# Shaping a minibinder against DTX3L

The target is the E3 ubiquitin-protein ligase DTX3L from Perciformes.

Target sequence: MDDYQHPLFFEAKRLTDKEKGKIRRYFQKKRDSGGGECSAVEPAEGDAYKISFVAKEDQERVLQKKFHNISLPSGDVRLTLNRAVAPQTPEAVAPQTPETPETPETPEQPSCSHSQVNIYIL

Starting minibinder: SLDIDRMSDREIEREIRRLIDRFRRKYRRDEEAADADQDYIWRVLRRFAKRNPRSARRLRREFEDALD

This is the structural model for those sequences.
Amino acid sequence: MDDYQHPLFFEAKRLTDKEKGKIRRYFQKKRDSGGGECSAVEPAEGDAYKISFVAKEDQERVLQKKFHNISLPSGDVRLTLNRAVAPQTPEAVAPQTPETPETPETPEQPSCSHSQVNIYIL
Amino acid sequence: SLDIDRMSDREIEREIRRLIDRFRRKYRRDEEAADADQDYIWRVLRRFAKRNPRSARRLRREFEDALD
Repeated sequence: MDDYQHPLFFEAKRLTDKEKGKIRRYFQKKRDSGGGECSAVEPAEGDAYKISFVAKEDQERVLQKKFHNISLPSGDVRLTLNRAVAPQTPEAVAPQTPETPETPETPEQPSCSHSQVNIYIL
Repeated sequence: SLDIDRMSDREIEREIRRLIDRFRRKYRRDEEAADADQDYIWRVLRRFAKRNPRSARRLRREFEDALD
């Protein structure tokens, strides 16, 4: 059974195995990161990496800290952790009409109605 | 492995400190060789925390210092 049930994600340049180990050890230190017992750093999609905590409270404290500064052999990095990897657009498609609503709006029809047309707010 | 059910709190504390010291020595020589010791210390700390949470928190801080 896997004890690492509380994942967080961060973006970084390509990390070496030594650098992944240093990042893991940073997140194990409550005083520095807010964290605690956690998994190895694992690749996720794109430029993202995943680290998973055993305790939900540790995950929450790490997430509350806006920036995490870690010294690596390749230089200092500043990480921001998120609960999810992908862009968070809540229906990113806010449909906008390609034109202003001053016209055809639309009455409607074609639709008997087309096209609507954006409303312009919301 | 550590049988904490048959040990006093003081004996457990002493053993956890000994594990942390061994982790420090292995870590200085070869960071990867210390990974199993690191994982084991976390498991023992979790078990001990159920029994004596205040002492387990102190020992966890000592272990975190060794991670530097």

Every structure and binding outcome here is a computed prediction, and none has been measured.

## The faces of the binder's helices

Carrying Y27F+Q38W+R46L, the binder in the first trial is predicted to bind far more weakly than the starting design. On helix 1, F27 loses the tyrosine's hydrogen bond and packing with target R25. On helix 2, W38 lies against target R25 and hydrogen-bonds to target Q28, but L46 cannot keep the arginine's salt bridges to target D3 and E37. The whole binder shifts, and no single mutation can take the blame.

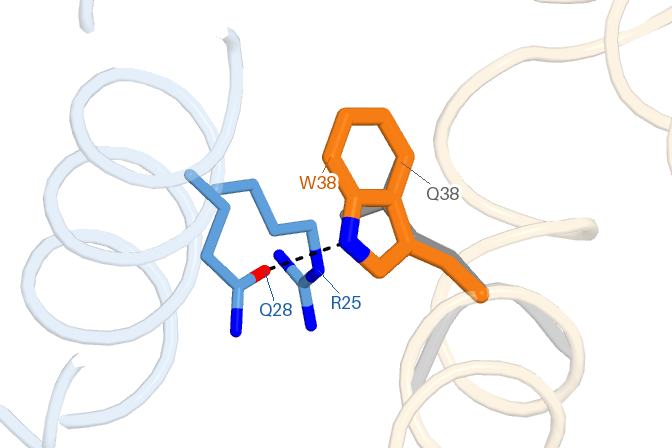
Q38W near target R25 and Q28, with the old binder laid onto the new pose, the old side chain gray, the new one orange and target residues blue. Here and below, any dashes link polar atoms that lie close in one sampled model; some don't hold up in repeat predictions, and the text doesn't count them.

With E31T+W42H+D65W, the modelled complex forms far less readily. No reliable pose emerges, so only the old contacts offer clues: binder E31 pairs with target R25, W42 rests on target Q28, G36 and E37, and D65 has no steady partner.

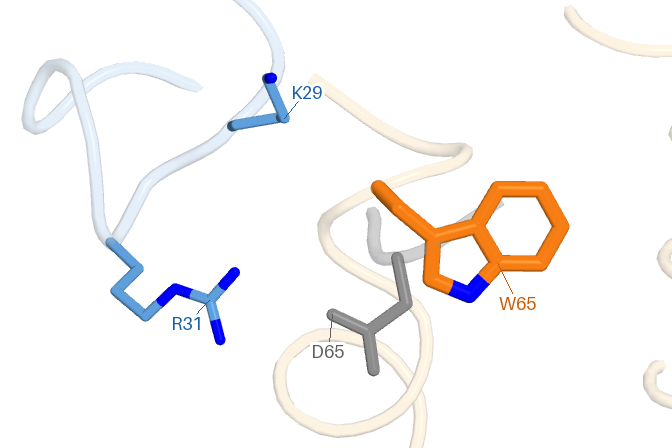
D65W near target K29 and R31, laid onto the earlier design's pose.

In the next prediction, R60Q+E64R+L67S on helix 3 appears to compromise binding severely. Q60 gives up a salt bridge to target D58. R64 takes over the hydrogen bond to the backbone of target G35, but sits near the like charge of target R61. The small S67 loses nearly all of the leucine's packing against target R25, Q28 and K29.

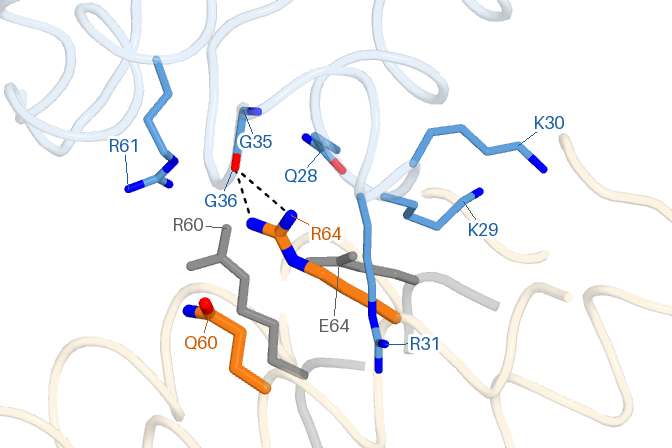
E64R and R60Q near target K30, G35 and R61.

For D35E, the computed verdict is stabilizing. The aspartate on helix 2 has no steady contact, and the longer glutamate only grazes target G21, so the contacts do not explain the gain. This variant becomes the running best.

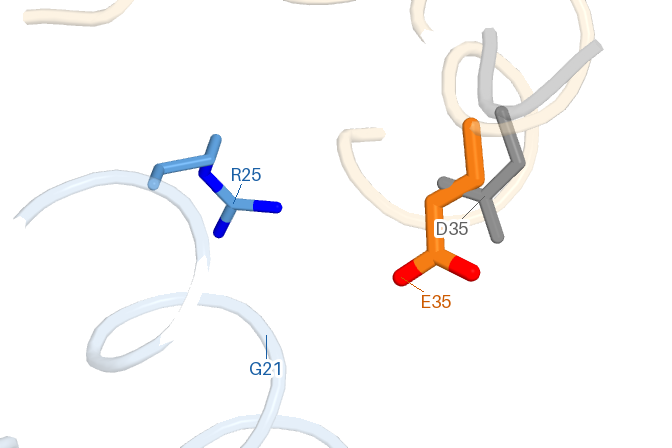
D35E near target G21 and R25.

Predicted affinity for E35R+D39S+E64F is badly compromised, and the binder cannot be placed with confidence. The mutations remove binder D39's salt bridge to target R24 and E64's hydrogen bond to the backbone of target K30. Trading away acids while adding an arginine plausibly suits this basic surface poorly.

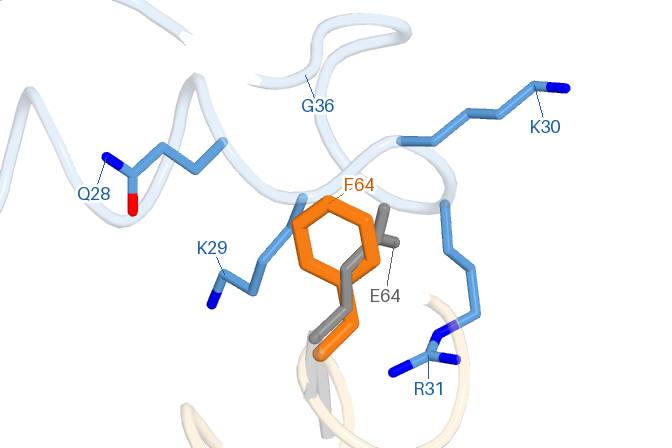
E64F near target K29, K30 and R31, laid onto the earlier design's pose.

## Around target R25

R10A+Y27F+Q38M favors binding in the model. Binder position 10 has no steady contact before or after, and F27 still leans on target R25 without the tyrosine's hydrogen bond. Where Q38 engages just target Q28, M38 spreads across target R24, R25 and Q28, perhaps because flexible methionine fits along their hydrocarbon stems. All three mutations join D35E in the running best.

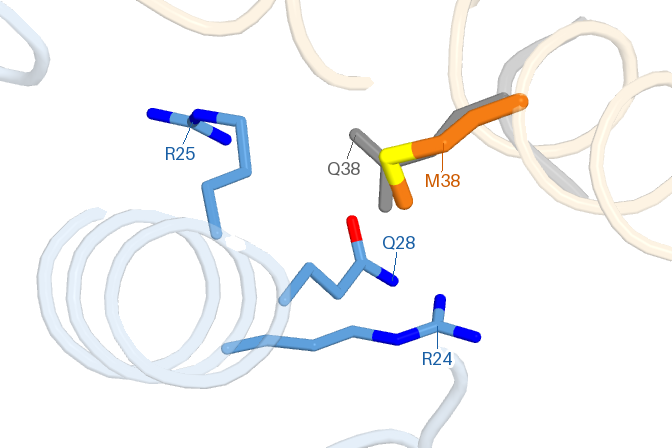
Q38M near target R24, R25 and Q28.

Carrying the reversal F27Y, the binder is expected to bind far more weakly than the running best. Either ring sits against target R25, but with tyrosine, binder L67 loses its packing on that arginine and E64 its packing on target K29. The local contacts do not show why a hydroxyl costs so much, but this trial isolates a preference for phenylalanine in this background.

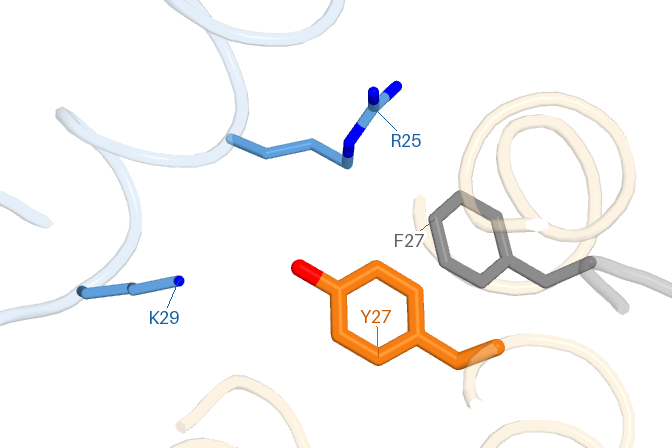
F27Y near target R25 and K29.

## The binder's C-terminal end

With L67E, the predicted complex forms far less readily. The glutamate still lies against target R25 and K29 and even adds a salt bridge to the lysine, while binder W42 loses its hydrogen bond to target Q28. A new charge pair may not repay the cost of drawing a carboxylate out of water into a spot that suits leucine.

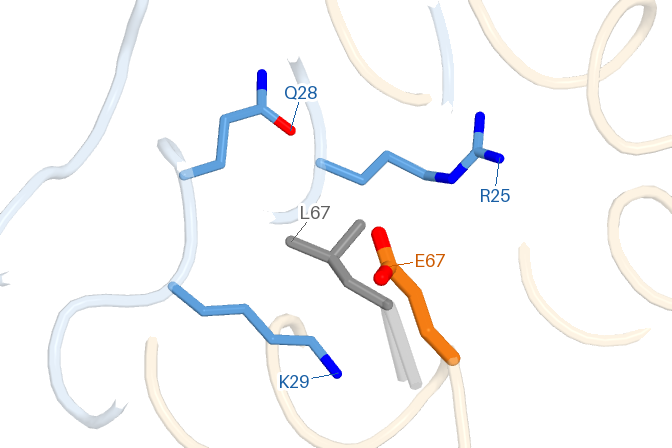
L67E near target R25, Q28 and K29.

In the model, D68G appears neutral. The binder's last residue swaps its salt bridge with target K29 for a backbone hydrogen bond to the same lysine, suggesting that the acid is dispensable. The running best keeps D68.

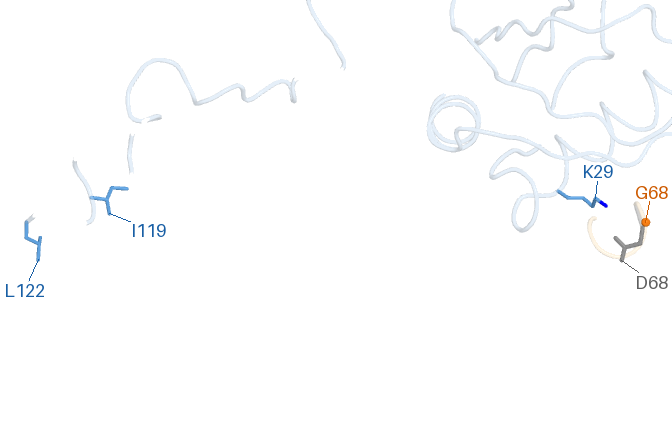
D68G near target K29, I119 and L122.

## Helix 2 and the target's acidic patch

For E35Q+R46E+E64G, the computed verdict is strongly destabilizing, with no dependable pose. Binder E35 only brushes target R24 beforehand, but R46 pairs with target D3 and E37 and rests on target V54. Glycine also removes the side chain that binder E64 uses to reach target K29 and K30.

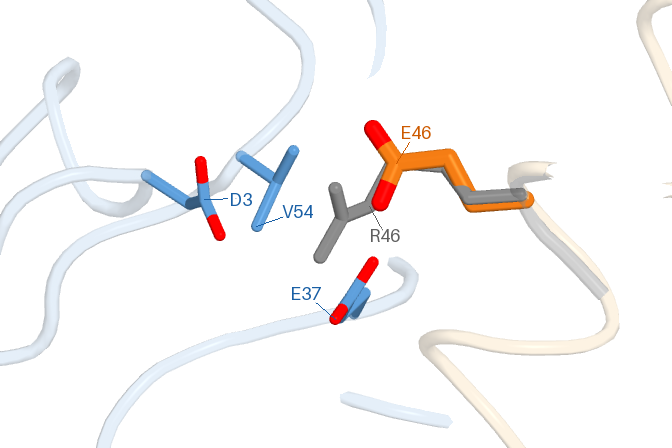
R46E near target D3, E37 and V54, laid onto the earlier design's pose.

Predicted affinity for R46E alone is sharply reduced. The salt bridges to target D3 and E37 vanish, and the new glutamate sits close to the negative charge of target E37. The binder shifts, pulling F27 off target R25 and W42 out of its packing on target Q28. This suggests that the arginine helps hold the whole interface in register.

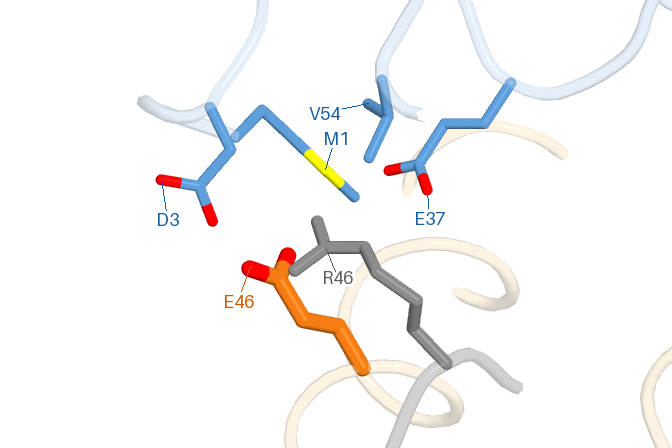
R46E near target D3, E37 and V54.

E31T+E35D+W42Q, all on helix 2, strongly disfavors binding in the model. T31 loses the salt bridge to target R25, which binder D35 only skims. Q42 preserves the hydrogen bond to target Q28 and contact with target E37, but lacks the tryptophan's packing on target Q28 and G36. The broad ring may matter, though this trial does not isolate it.

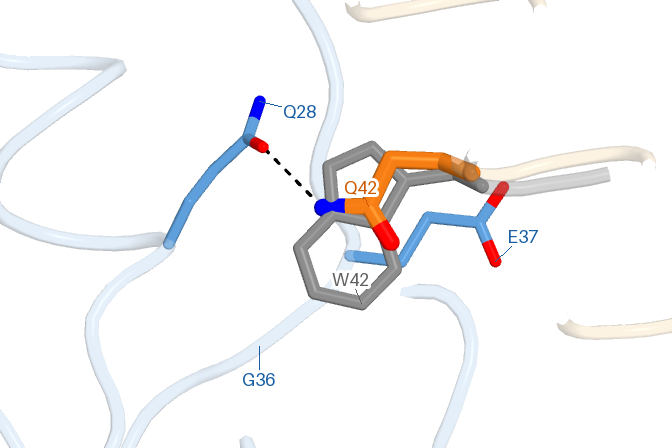
W42Q near target Q28, G36 and E37.

Carrying F27Y+E31D+R46L, the binder makes a far weaker predicted interaction than the running best. Y27 stays against target R25, but the shorter D31 no longer reaches it, and L46 has no lasting contact with the acidic patch. Since F27Y is costly alone, the share owed to the lost salt bridges is unclear.

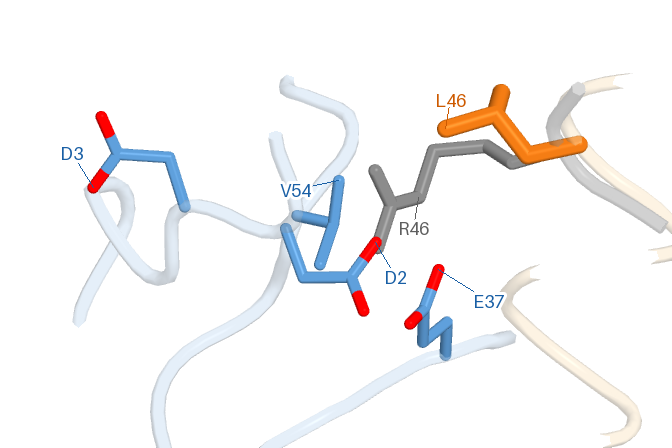
R46L near target D3, E37 and V54.

## Along the target's basic stretch

D68P appears neutral in the prediction. Proline gives up the salt bridge to target K29 and instead meets target R25 through packing and a backbone hydrogen bond. Elsewhere, binder E35 gains a salt bridge to target R24 as E31 loses its own to target R25. The trades seem to balance, and D68 stays in the running best.

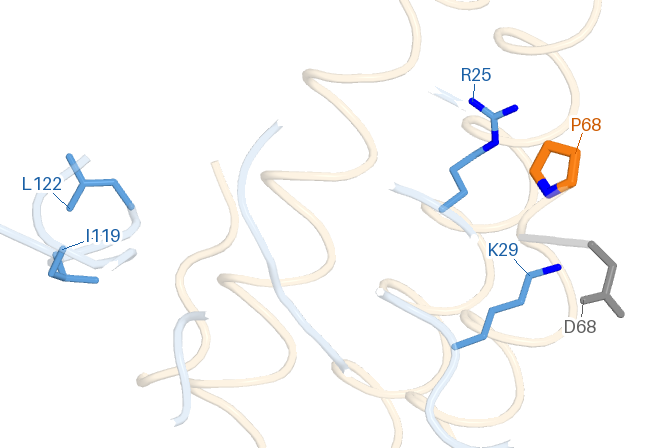
D68P near target R25, K29, I119 and L122.

For M38Y, the computed verdict is heavily destabilizing. Methionine nestles against target R24, R25 and Q28, whereas the tyrosine variant has no trustworthy pose. A rigid, bulky ring may not fit there, although there are no new contacts to confirm it.

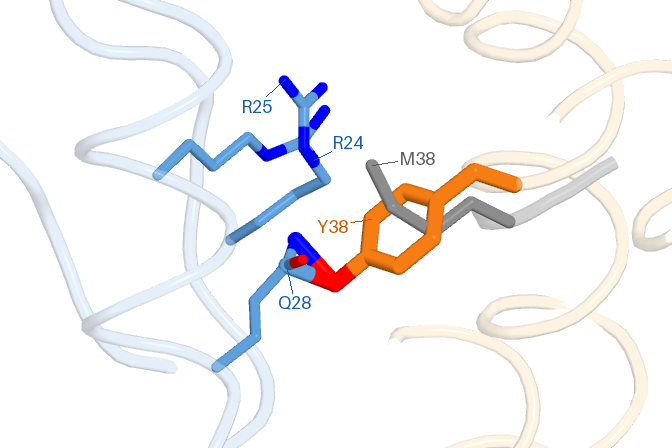
M38Y near target R24, R25 and Q28.

Expected affinity for E35F+L67F+D68E is much lower. F35 settles on target R25, F67 contacts target Q28 in place of R25, and E68 hydrogen-bonds to the backbone of target K30 while approaching the like charge of target D32. Binder M38 loses its packing on target R24 and R25, so the new rings may be displacing more useful contacts.

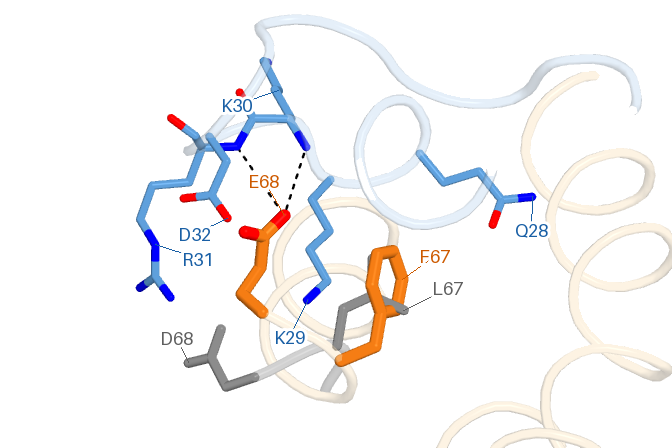
D68E and L67F near target Q28, K29, K30 and D32, with the old binder laid onto the new pose.

## Across helices 2 and 3

R46N+R60F+D68L strongly disfavors binding in the model and leaves the pose uncertain. It removes the side chains that pair with target D3 and E37, hydrogen-bond to the backbone of target G35, and pair with target K29. Because binder position 68 tolerates other changes, the lost arginines are the likelier cause.

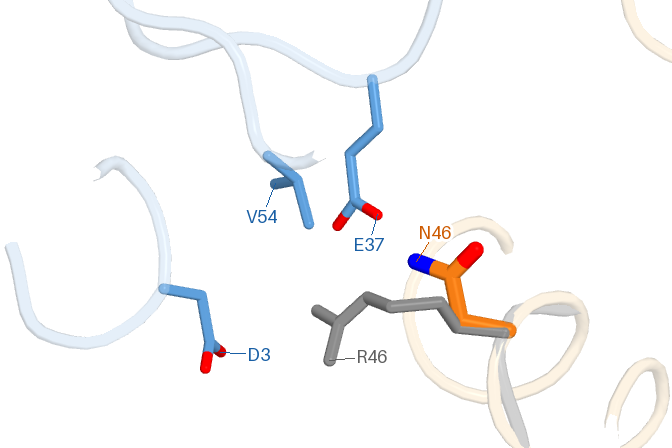
R46N near target D3, E37 and V54, laid onto the earlier design's pose.

Carrying R46H+L67F+D68V, the binder is predicted to hold the target far more weakly than the running best does. Histidine, shorter and mostly uncharged, offers a hydrogen bond to target E37 in place of the salt bridges. F67 again lies on target Q28 and K29, V68 just grazes target R31, and the binder shifts position.

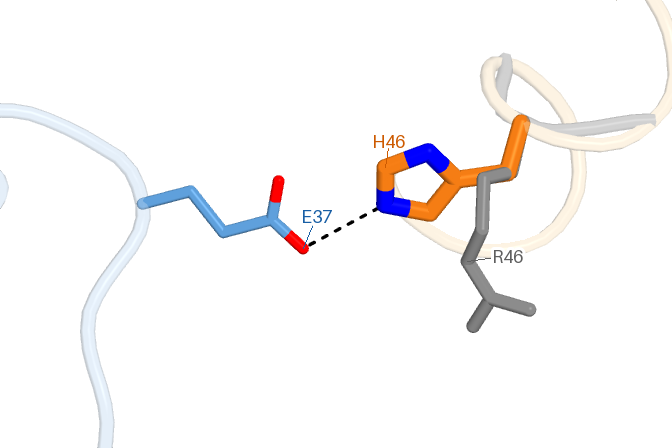
R46H near target E37, with the old binder laid onto the new pose.

With E31Y+W42R+L67Y, the modelled complex forms far less readily, and no convincing pose appears. The mutations replace the acid that pairs with target R25, the ring that covers target Q28, G36 and E37, and the leucine against target R25 and K29. Their effects cannot be separated.

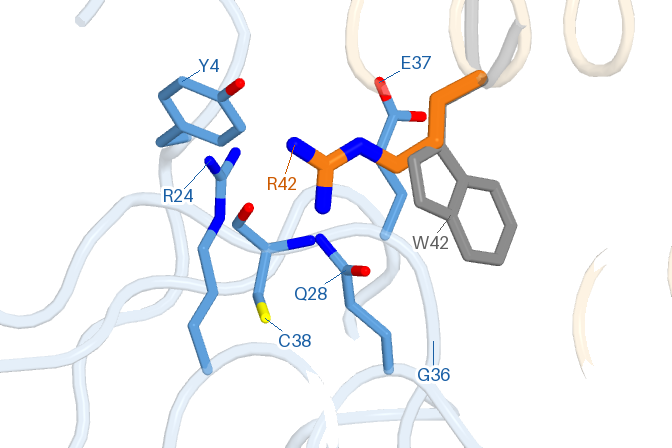
W42R near target Q28, G36 and E37, laid onto the earlier design's pose.

## The interface as a whole

The best design overall carries R10A+Y27F+D35E+Q38M. It is predicted to bind far better than the start, with a confidently modelled interface.

Final sequence: SLDIDRMSDAEIEREIRRLIDRFRRKFRRDEEAAEADMDYIWRVLRRFAKRNPRSARRLRREFEDALD

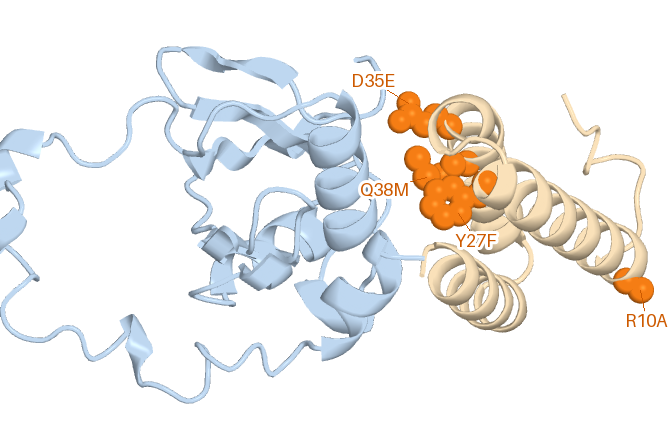
The final complex, with the target pale blue, the binder pale orange and side chains that differ from the start as orange spheres.

The predictions favor nonpolar side chains against the target's basic stretch: binder F27 on target R25, flexible M38 across target R24, R25 and Q28, and L67 on target R25 and K29. They also favor a positive charge, binder R46, facing target D3 and E37. Single mutations support each of these choices, as well as glutamate over aspartate at binder position 35, where the reason remains unclear.

Other positions are tested only in combination, so the case for them is softer. The favored design keeps a broad aromatic W42 over target Q28, G36 and E37, acidic E31 and D39 opposite target R25 and R24, and long, polar R60 and E64 reaching the target's backbone. Binder position 68 is more forgiving, accepting glycine or proline.

The predictions argue against tyrosine at binder position 27 or 38, an acid at 46, and glutamate at 67, even when it gains a salt bridge.